# Varying a minibinder against a Flexistipes DNA polymerase beta domain

The target is the DNA polymerase beta domain protein region from Flexistipes.

Target sequence: MPAAKNELTKEQILQYLREHKKELYEKYGVRKIGLFGSYARGNKSENSDIDLLLELEKPLGFAFVDLCDYLEKILNHNVDVLTPPMLQHNPELWEDVQEDIVNV

Starting binder, 63 residues: MDEKFISIVLKLAKKLIKKLGEDEETVDEIKKLAEKALKRSKYRQDAIIEQLEEYIEYRLNKN

The predicted pose of the binder on its target:
């Protein structure tokens, strides 16, 4: 994937995630994907991590690593992943995510 | 220091072996994940802990 180097856009991220949504569901149980943070706002720096909220059918345990590696591979960028339980324990984070979230 | 994160992950890995019958190969993978995640954001580290804790709880409640 010799894709665009530093110019990964919000629209490209959404497209890549949508193209892989079936596989993400089948392999990892990902039901819903949301983009938030700097890439969702369009305020990205070249080294910003891509922030994703993932709703999972059930907890993955150690397989969560494989999911993160897979996401970083398809996006060719570092990814930070949140899950709904993390938001449940951190209402300030929930507010931040709500302001920016873009559904995939 | 990041030793707190590693300590938490090792504690959870011990539960996986003792309570859920996971093998040491699985625990080794989790340890590799934790070491790799030391270079990542707080979000990545927190997400790993949450996934391990929820997985353990999910498995224990199914039994």
């Amino acid at each position: 994937m010799p894709a665009a180097k530093n110019e990964l856009t919000k629209e490209q991220i959404l497209q890549y995630l949508r193209e892989h949504k079936k596989e993400l569901y089948e392999k990892y149980g990902v039901r819903k994907i949301g983009l938030f943070g700097s890439y969702a706002r369009g305020n990205k720096s070249e080294n910003s991590d891509i922030d994703l909220l993932l709703e999972l059918e059930k907890p993955l345990g150690f397989a969560f690593v494989d999911l993160c590696d897979y996401l970083e591979k398809i996006l060719n960028h570092n990814v930070d992943v949140l899950t709904p339980p993390m938001l449940q324990h951190n209402p300030e984070l929930w507010e931040d995510v709500q302001e920016d979230i873009v559904n995939v | 220091m990041d030793e707190k994160f590693i300590s938490i992950v090792l504690k959870l890995a011990k539960k996986l072996i003792k309570k859920l019958g996971e093998d040491e190969e699985t625990v080794d993978e989790i340890k590799k994940l934790a070491e790799k995640a030391l270079k990542r954001s707080k979000y990545r580290q927190d997400a790993i802990i949450e996934q391990l804790e929820e997985y353990i709880e999910y498995r224990l409640n199914k039994n």

The structures and binding effects here may be plausible, but all are computed and none measured.

## 1. E54D

E54D leaves predicted affinity about where it is. Glu54, on binder helix 3, lies against target Pro59 and Pro85, while the shorter Asp reaches only Pro59. That Pro85 contact seems dispensable, and the starting design remains the current lead.

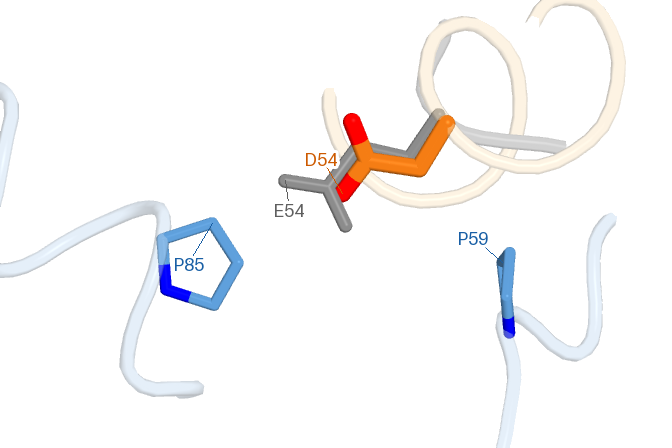
E54D beside target Pro59 and Pro85, with the old side chain gray, the new one orange and target residues blue. Here and below, any dashes link polar atoms that lie close in one sampled model; some don't hold up in repeat predictions, and the text doesn't count them.

## 2. R44P

The R44P variant is predicted to bind less strongly. Arg44, on binder helix 3, rests on target Cys68, forms a salt bridge with Glu72 and hydrogen-bonds to the Val79 backbone. Proline can make neither polar interaction and tends to disrupt helices, which may explain why the variant finds no reliable placement.

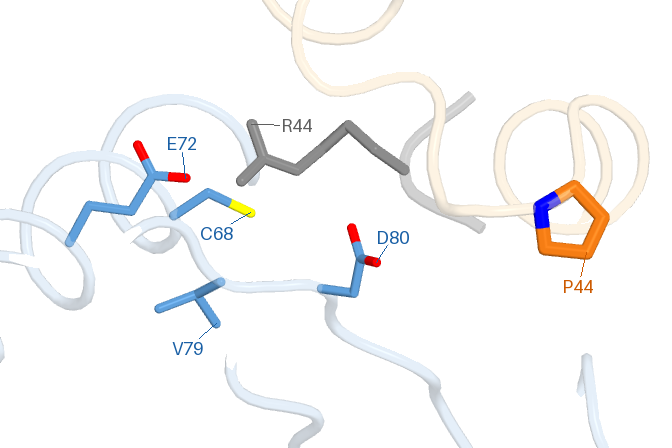
R44P laid onto the earlier design's pose, with target Cys68, Glu72, Val79 and Asp80.

## 3. I30V/E50I/Y58F

With I30V/E50I/Y58F in place, the binder is expected to bind about the same. Binder Val30 still meets target Phe62, and binder Phe58 still covers target Lys58 and Pro59. Binder Ile50 trades a hydrogen bond to target His89 for packing against Pro85, Met86 and His89, while binder Arg40 lets go of target Asn78. These small changes may offset one another, and none is kept.

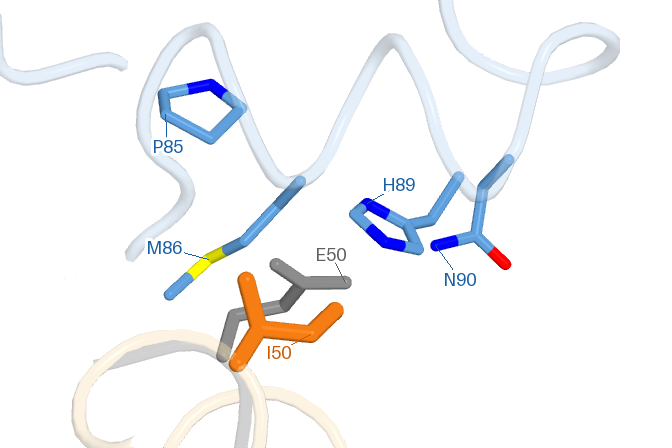
E50I with target Pro85, Met86, His89 and Asn90.

## 4. E50H/E54R

E50H/E54R lowers predicted affinity. Both swaps remove acids from binder helix 3, where Glu50 contacts target Met86 and His89, and Glu54 meets Pro59 and Pro85. The altered charge or added bulk could be responsible, but the modelled complex is too uncertain to say.

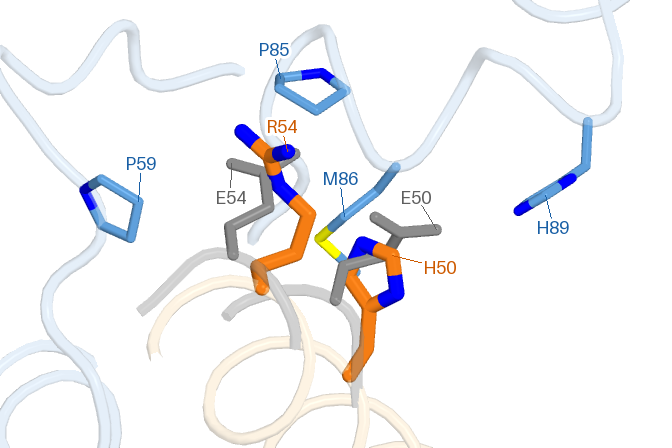
E50H/E54R with target Pro59, Pro85, Met86 and His89.

## 5. R40L/Q51I/Y58L

All told, R40L/Q51I/Y58L is expected to bind more weakly, and it has no dependable pose. The hydrophobic replacements cannot reproduce the bonds from binder loop residue Arg40 to target Glu72 and Asn78, or from binder Gln51 to the target's Leu60 backbone. The ring over target Lys58 and Pro59 also goes, so no single swap can be blamed.

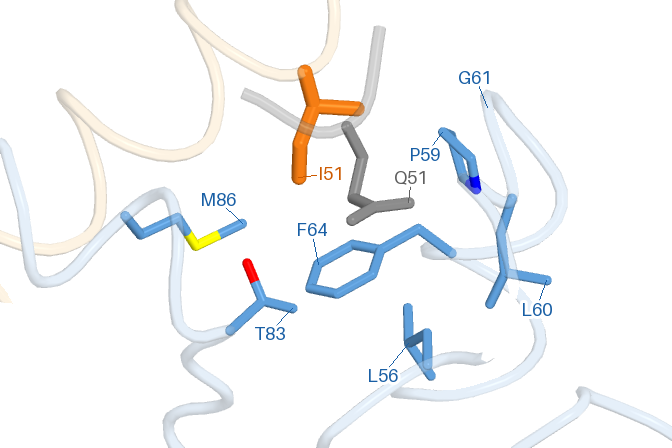
Q51I amid target residues including Pro59, Leu60, Gly61 and Phe64.

## 6. R44K/D46S/Y55V

R44K/D46S/Y55V weakens predicted affinity. In the current lead, binder Arg44 pairs with target Glu72, binder Asp46 grazes target Met86, and binder Tyr55 lies over target Gly61. Lysine preserves the charge, whereas valine gives up a broad ring and suits helices less well. Without a trustworthy pose, the cause stays open.

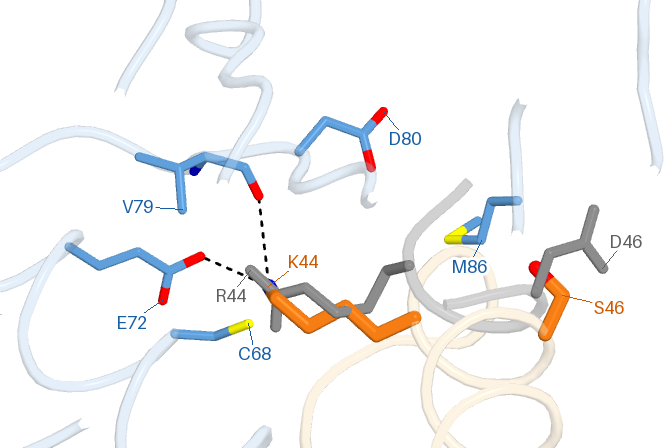
R44K/D46S with target Cys68, Glu72, Val79, Asp80 and Met86.

## 7. R40Y/A47N/Q51I

The R40Y/A47N/Q51I variant is predicted to bind less tightly, and its placement is unresolved. Binder Ala47 nestles against target Phe64 and Met86, a greasy spot that may suit a larger, polar Asn poorly. The other swaps again remove the side chains bonding to target Glu72, Asn78 and Leu60, which confounds that reading.

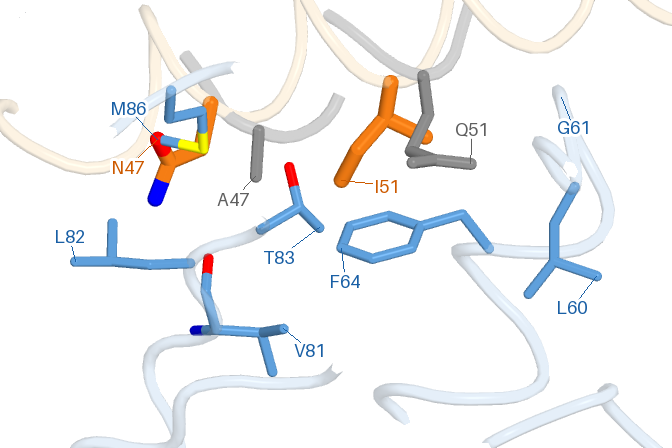
Q51I/A47N laid onto the earlier design's pose, near target Leu60, Phe64, Leu82 and Met86.

## 8. L16M/Y43K

With L16M/Y43K, the binder is expected to bind better. Tyr43, on binder helix 3, lies against target Asp80, Leu82 and Leu93. Lysine gives up the leucines, stays on Asp80 and adds a salt bridge to target Asp51, a sensible match for this acidic patch. Position 16, on binder helix 1, makes no lasting contact either way, though it may contribute indirectly. This becomes the current lead.

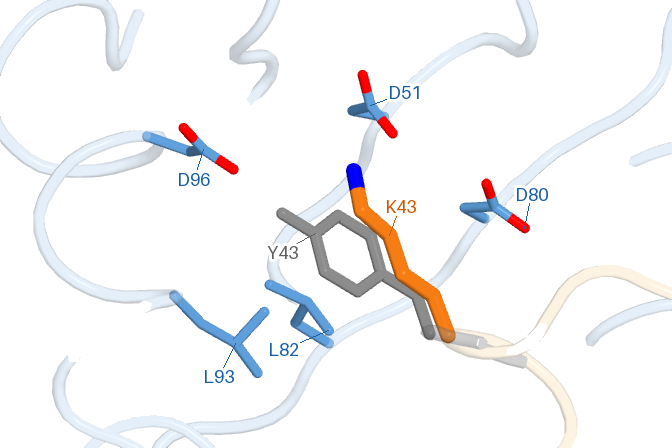
Y43K with target Asp51, Asp80, Leu82, Leu93 and Asp96.

## 9. Q51A

Q51A keeps predicted affinity essentially unchanged. Alanine still touches target Phe64 but loses the Gly61 contact and the Leu60 backbone hydrogen bond. Elsewhere, new salt bridges join binder Arg40 to target Asp69 and binder Lys43 to target Asp80, while binder Ser41 and Glu50 shed contacts. The glutamine's bond looks replaceable, but the swap is not adopted.

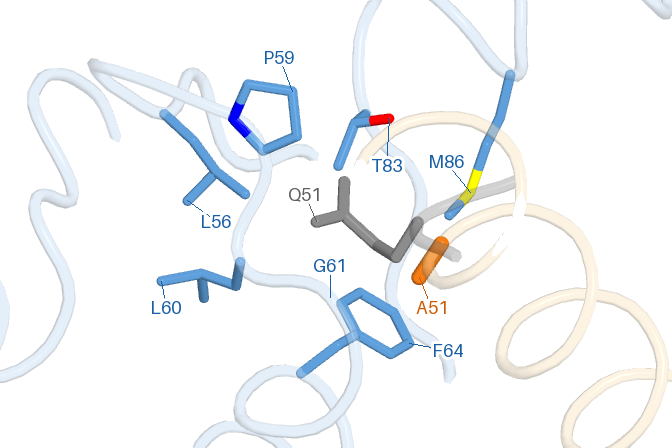
Q51A amid target residues including Leu60, Gly61 and Phe64.

## 10. L38S/I48F/E54G

The L38S/I48F/E54G variant is predicted to bind more strongly. On binder helix 3, Phe48 keeps isoleucine's contacts with target Phe64 and Val65 and also reaches Phe62, plausibly filling this aromatic patch better. Binder Gly54 only brushes target Pro59, and position 38 stays off the interface.

Salt bridges also appear from binder Lys36 and Lys43 to target Asp69 and Asp80, respectively, and binder Glu50 shifts its hydrogen bond from target His89 to Thr83. The credit cannot be divided, and all three swaps carry forward.

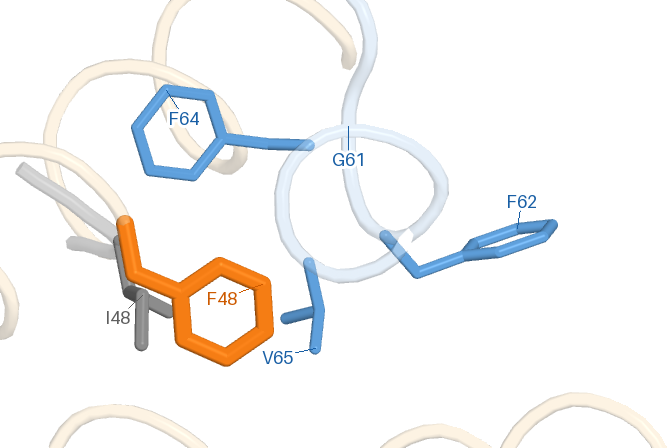
I48F with target Gly61, Phe62, Phe64 and Val65.

## 11. R44W/Q51R/Y58F

R44W/Q51R/Y58F weakens predicted affinity sharply, leaving no credible pose. Tryptophan at binder position 44 cannot form the salt bridge to target Glu72, and binder Arg51 brings a long, charged side chain to target Leu60 and Phe64. These seem likelier culprits than Y58F, which was tolerated in variant 3.

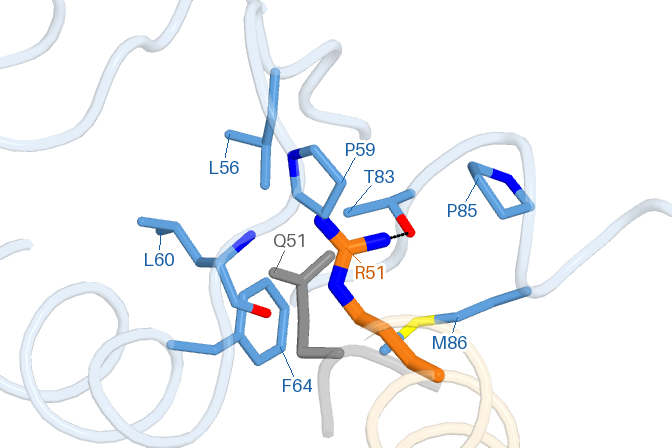
Q51R amid target residues including Pro59, Leu60, Phe64 and Met86.

## 12. I30A

The I30A variant is predicted to bind far more strongly. Alanine, on binder helix 2, still touches target Phe62, and neighboring binder Glu29 now joins it, although binder Lys43 loses its salt bridge to target Asp80. My inference is that a methyl group lets the ring settle closer to the helix, whereas isoleucine and the valine of variant 3 are branched and hold it off. This swap gives the new current lead.

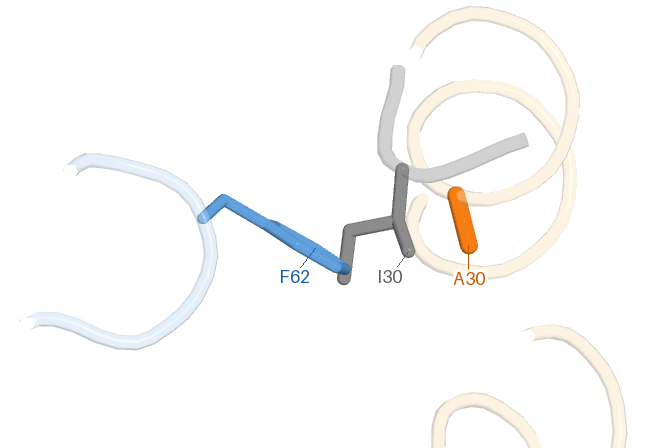
I30A beside target Phe62.

## 13. M16Y/Y58R

With M16Y/Y58R, the binder is expected to bind worse. Binder Met16 by now touches target Phe62. Tyrosine does too, but binder Thr26 and Glu29 lose that ring, which suggests crowding. Binder Arg58 drops target Pro59 and keeps only Lys58, a like charge. Binder Gln51 and Tyr55 pick up that proline, apparently without making up the difference.

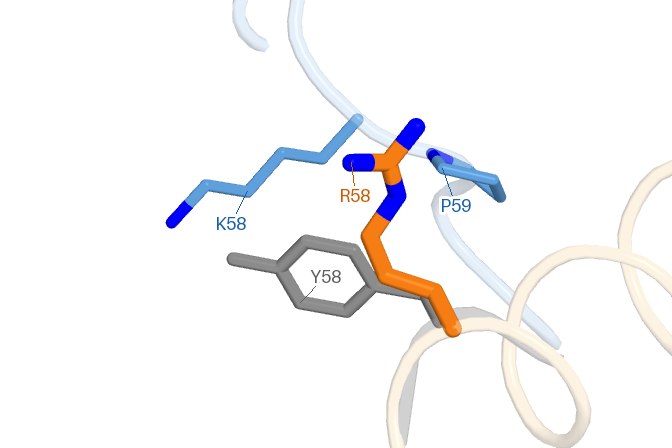
Y58R with target Lys58 and Pro59.

## 14. R40K

R40K leaves predicted affinity much as it is. Lysine in this binder loop preserves the salt bridge to target Glu72 but loses the hydrogen bond to Asn78, which therefore seems to matter little. The current lead keeps arginine.

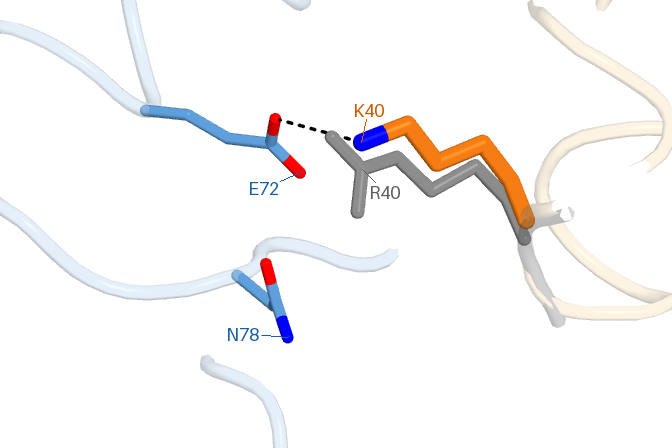
R40K with target Glu72 and Asn78.

## 15. E24K/K43M/K62N

All told, E24K/K43M/K62N is expected to bind more strongly. Binder Met43 surrenders the salt bridge to target Asp51 and lies along the strand bearing Asp80, Val81 and Leu82. A flexible, nonpolar side chain may fit there better than lysine or the original tyrosine. Binder positions 24 and 62 make no persistent target contact, but their charges change too, so methionine cannot claim sole credit. All three swaps are kept.

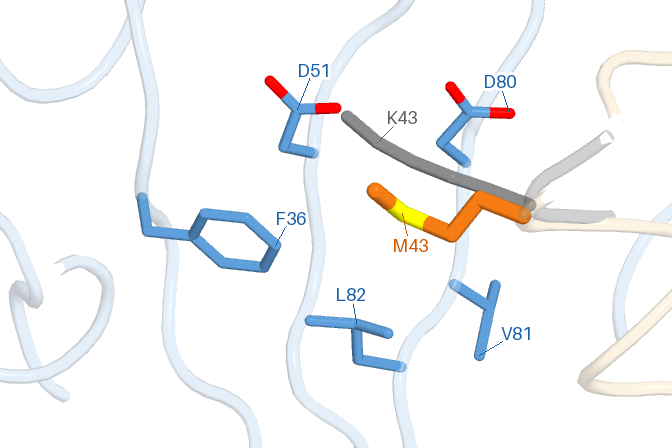
K43M with target Phe36, Asp51, Asp80, Val81 and Leu82.

## 16. L33M/L52N/G54I

L33M/L52N/G54I lowers predicted affinity greatly. Binder Met33 retains target Phe62 and Val65, and binder Ile54 reaches target Pro59 and Pro85. Binder Asn52 stays against target Gly61 and Phe62, even bonding to the latter's backbone, and salt bridges form to target Asp66 and Asp69.

However, binder Met43, Phe48 and Glu50 lose target Val81, Phe64 and Thr83, respectively. Burying a polar amide where leucine sat may be costly, though the contacts alone do not explain so large a drop.

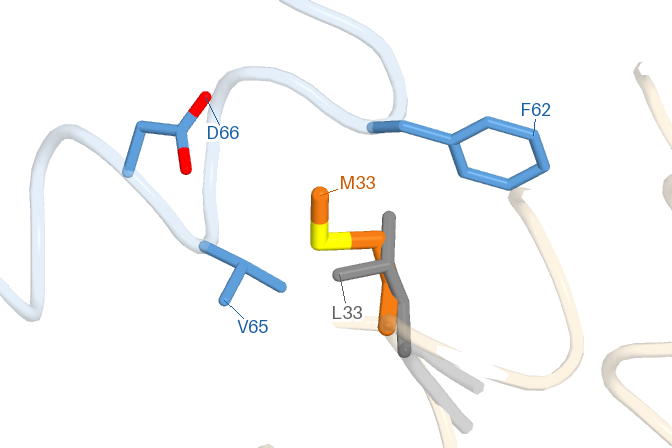
L33M with target Phe62, Val65 and Asp66.

## 17. M1S/A34G/A37V

M1S/A34G/A37V improves predicted affinity and becomes the current lead. Val37, on binder helix 2, just reaches target Val65, while positions 1 and 34 remain out of steady contact. Binder Arg44 gains target Asp80, and binder Phe48 loses target Phe64. These modest shifts offer no clear explanation.

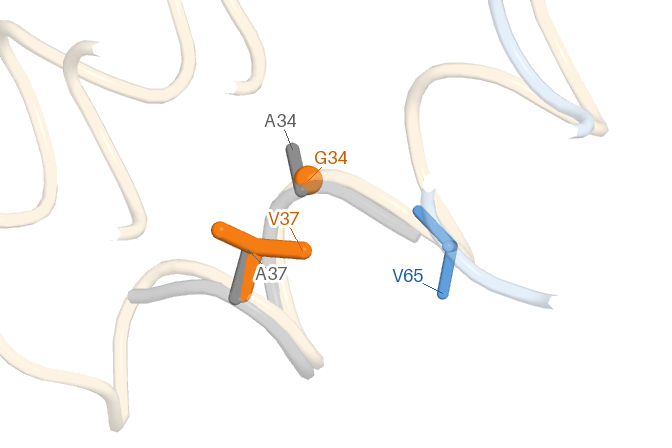
A37V/A34G near target Val65.

## 18. R40N/R44K

The R40N/R44K variant is predicted to bind about as strongly, and is not kept. Binder Asn40 loses target Glu72 and Asn78. Binder Lys44 gives up target Asp80 but holds Cys68, Glu72 and the Val79 backbone, while binder Phe48 regains target Phe64. A cation at 44 thus seems sufficient for Glu72. It also points to D46S or Y55V as the trouble in variant 6, although the background differs.

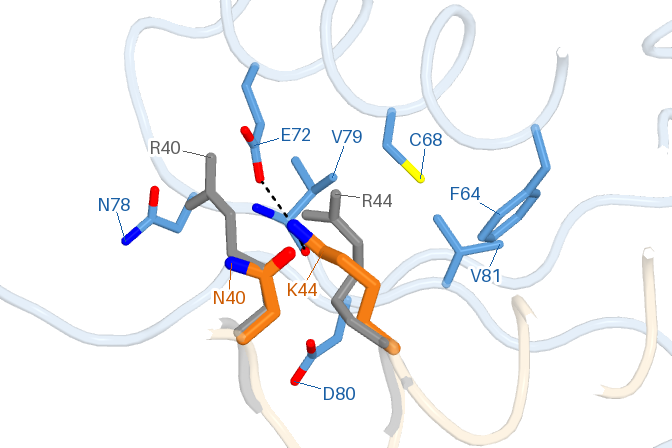
R44K/R40N amid target residues including Cys68, Glu72, Asn78 and Val79.

## What this target wants

Variant 17 is the best overall, with a confidently modelled interface and far better predicted binding than the start.

Final sequence: SDEKFISIVLKLAKKMIKKLGEDKETVDEAKKLGEKVSKRSKMRQDAFIEQLEGYIEYRLNNN

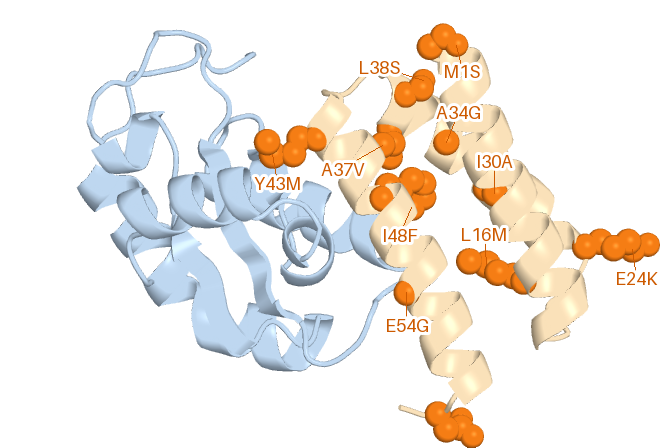
The final complex, with the target pale blue, the binder pale orange and side chains that differ from the start as orange spheres.

The predictions favor a close, largely nonpolar cradle for target Phe62 and Val65, built from binder Met16, Thr26, Glu29, Ala30, Leu33, Phe48 and Leu52. A small residue at 30 has the clearest support, while phenylalanine at 48 is backed only in combination.

On the target's acidic side, they favor arginine or lysine at binder position 44, meeting Glu72 and the Val79 backbone. Binder Lys36 pairs with target Asp69, and methionine at 43 appears to suit the strand from target Asp80 to Leu82. Farther along, the best design keeps Ala47 against target Phe64 and Met86, and aromatic rings at 55 and 58 over target Gly61 and Pro59. Binder positions 40, 51 and 54 tolerate shorter side chains.

Proline at binder position 44 is disfavored on its own. Evidence from combined swaps also argues against tryptophan at 44, asparagine at 47 or 52, isoleucine or arginine at 51 or 54, tyrosine at 16, and losing the rings at 55 and 58.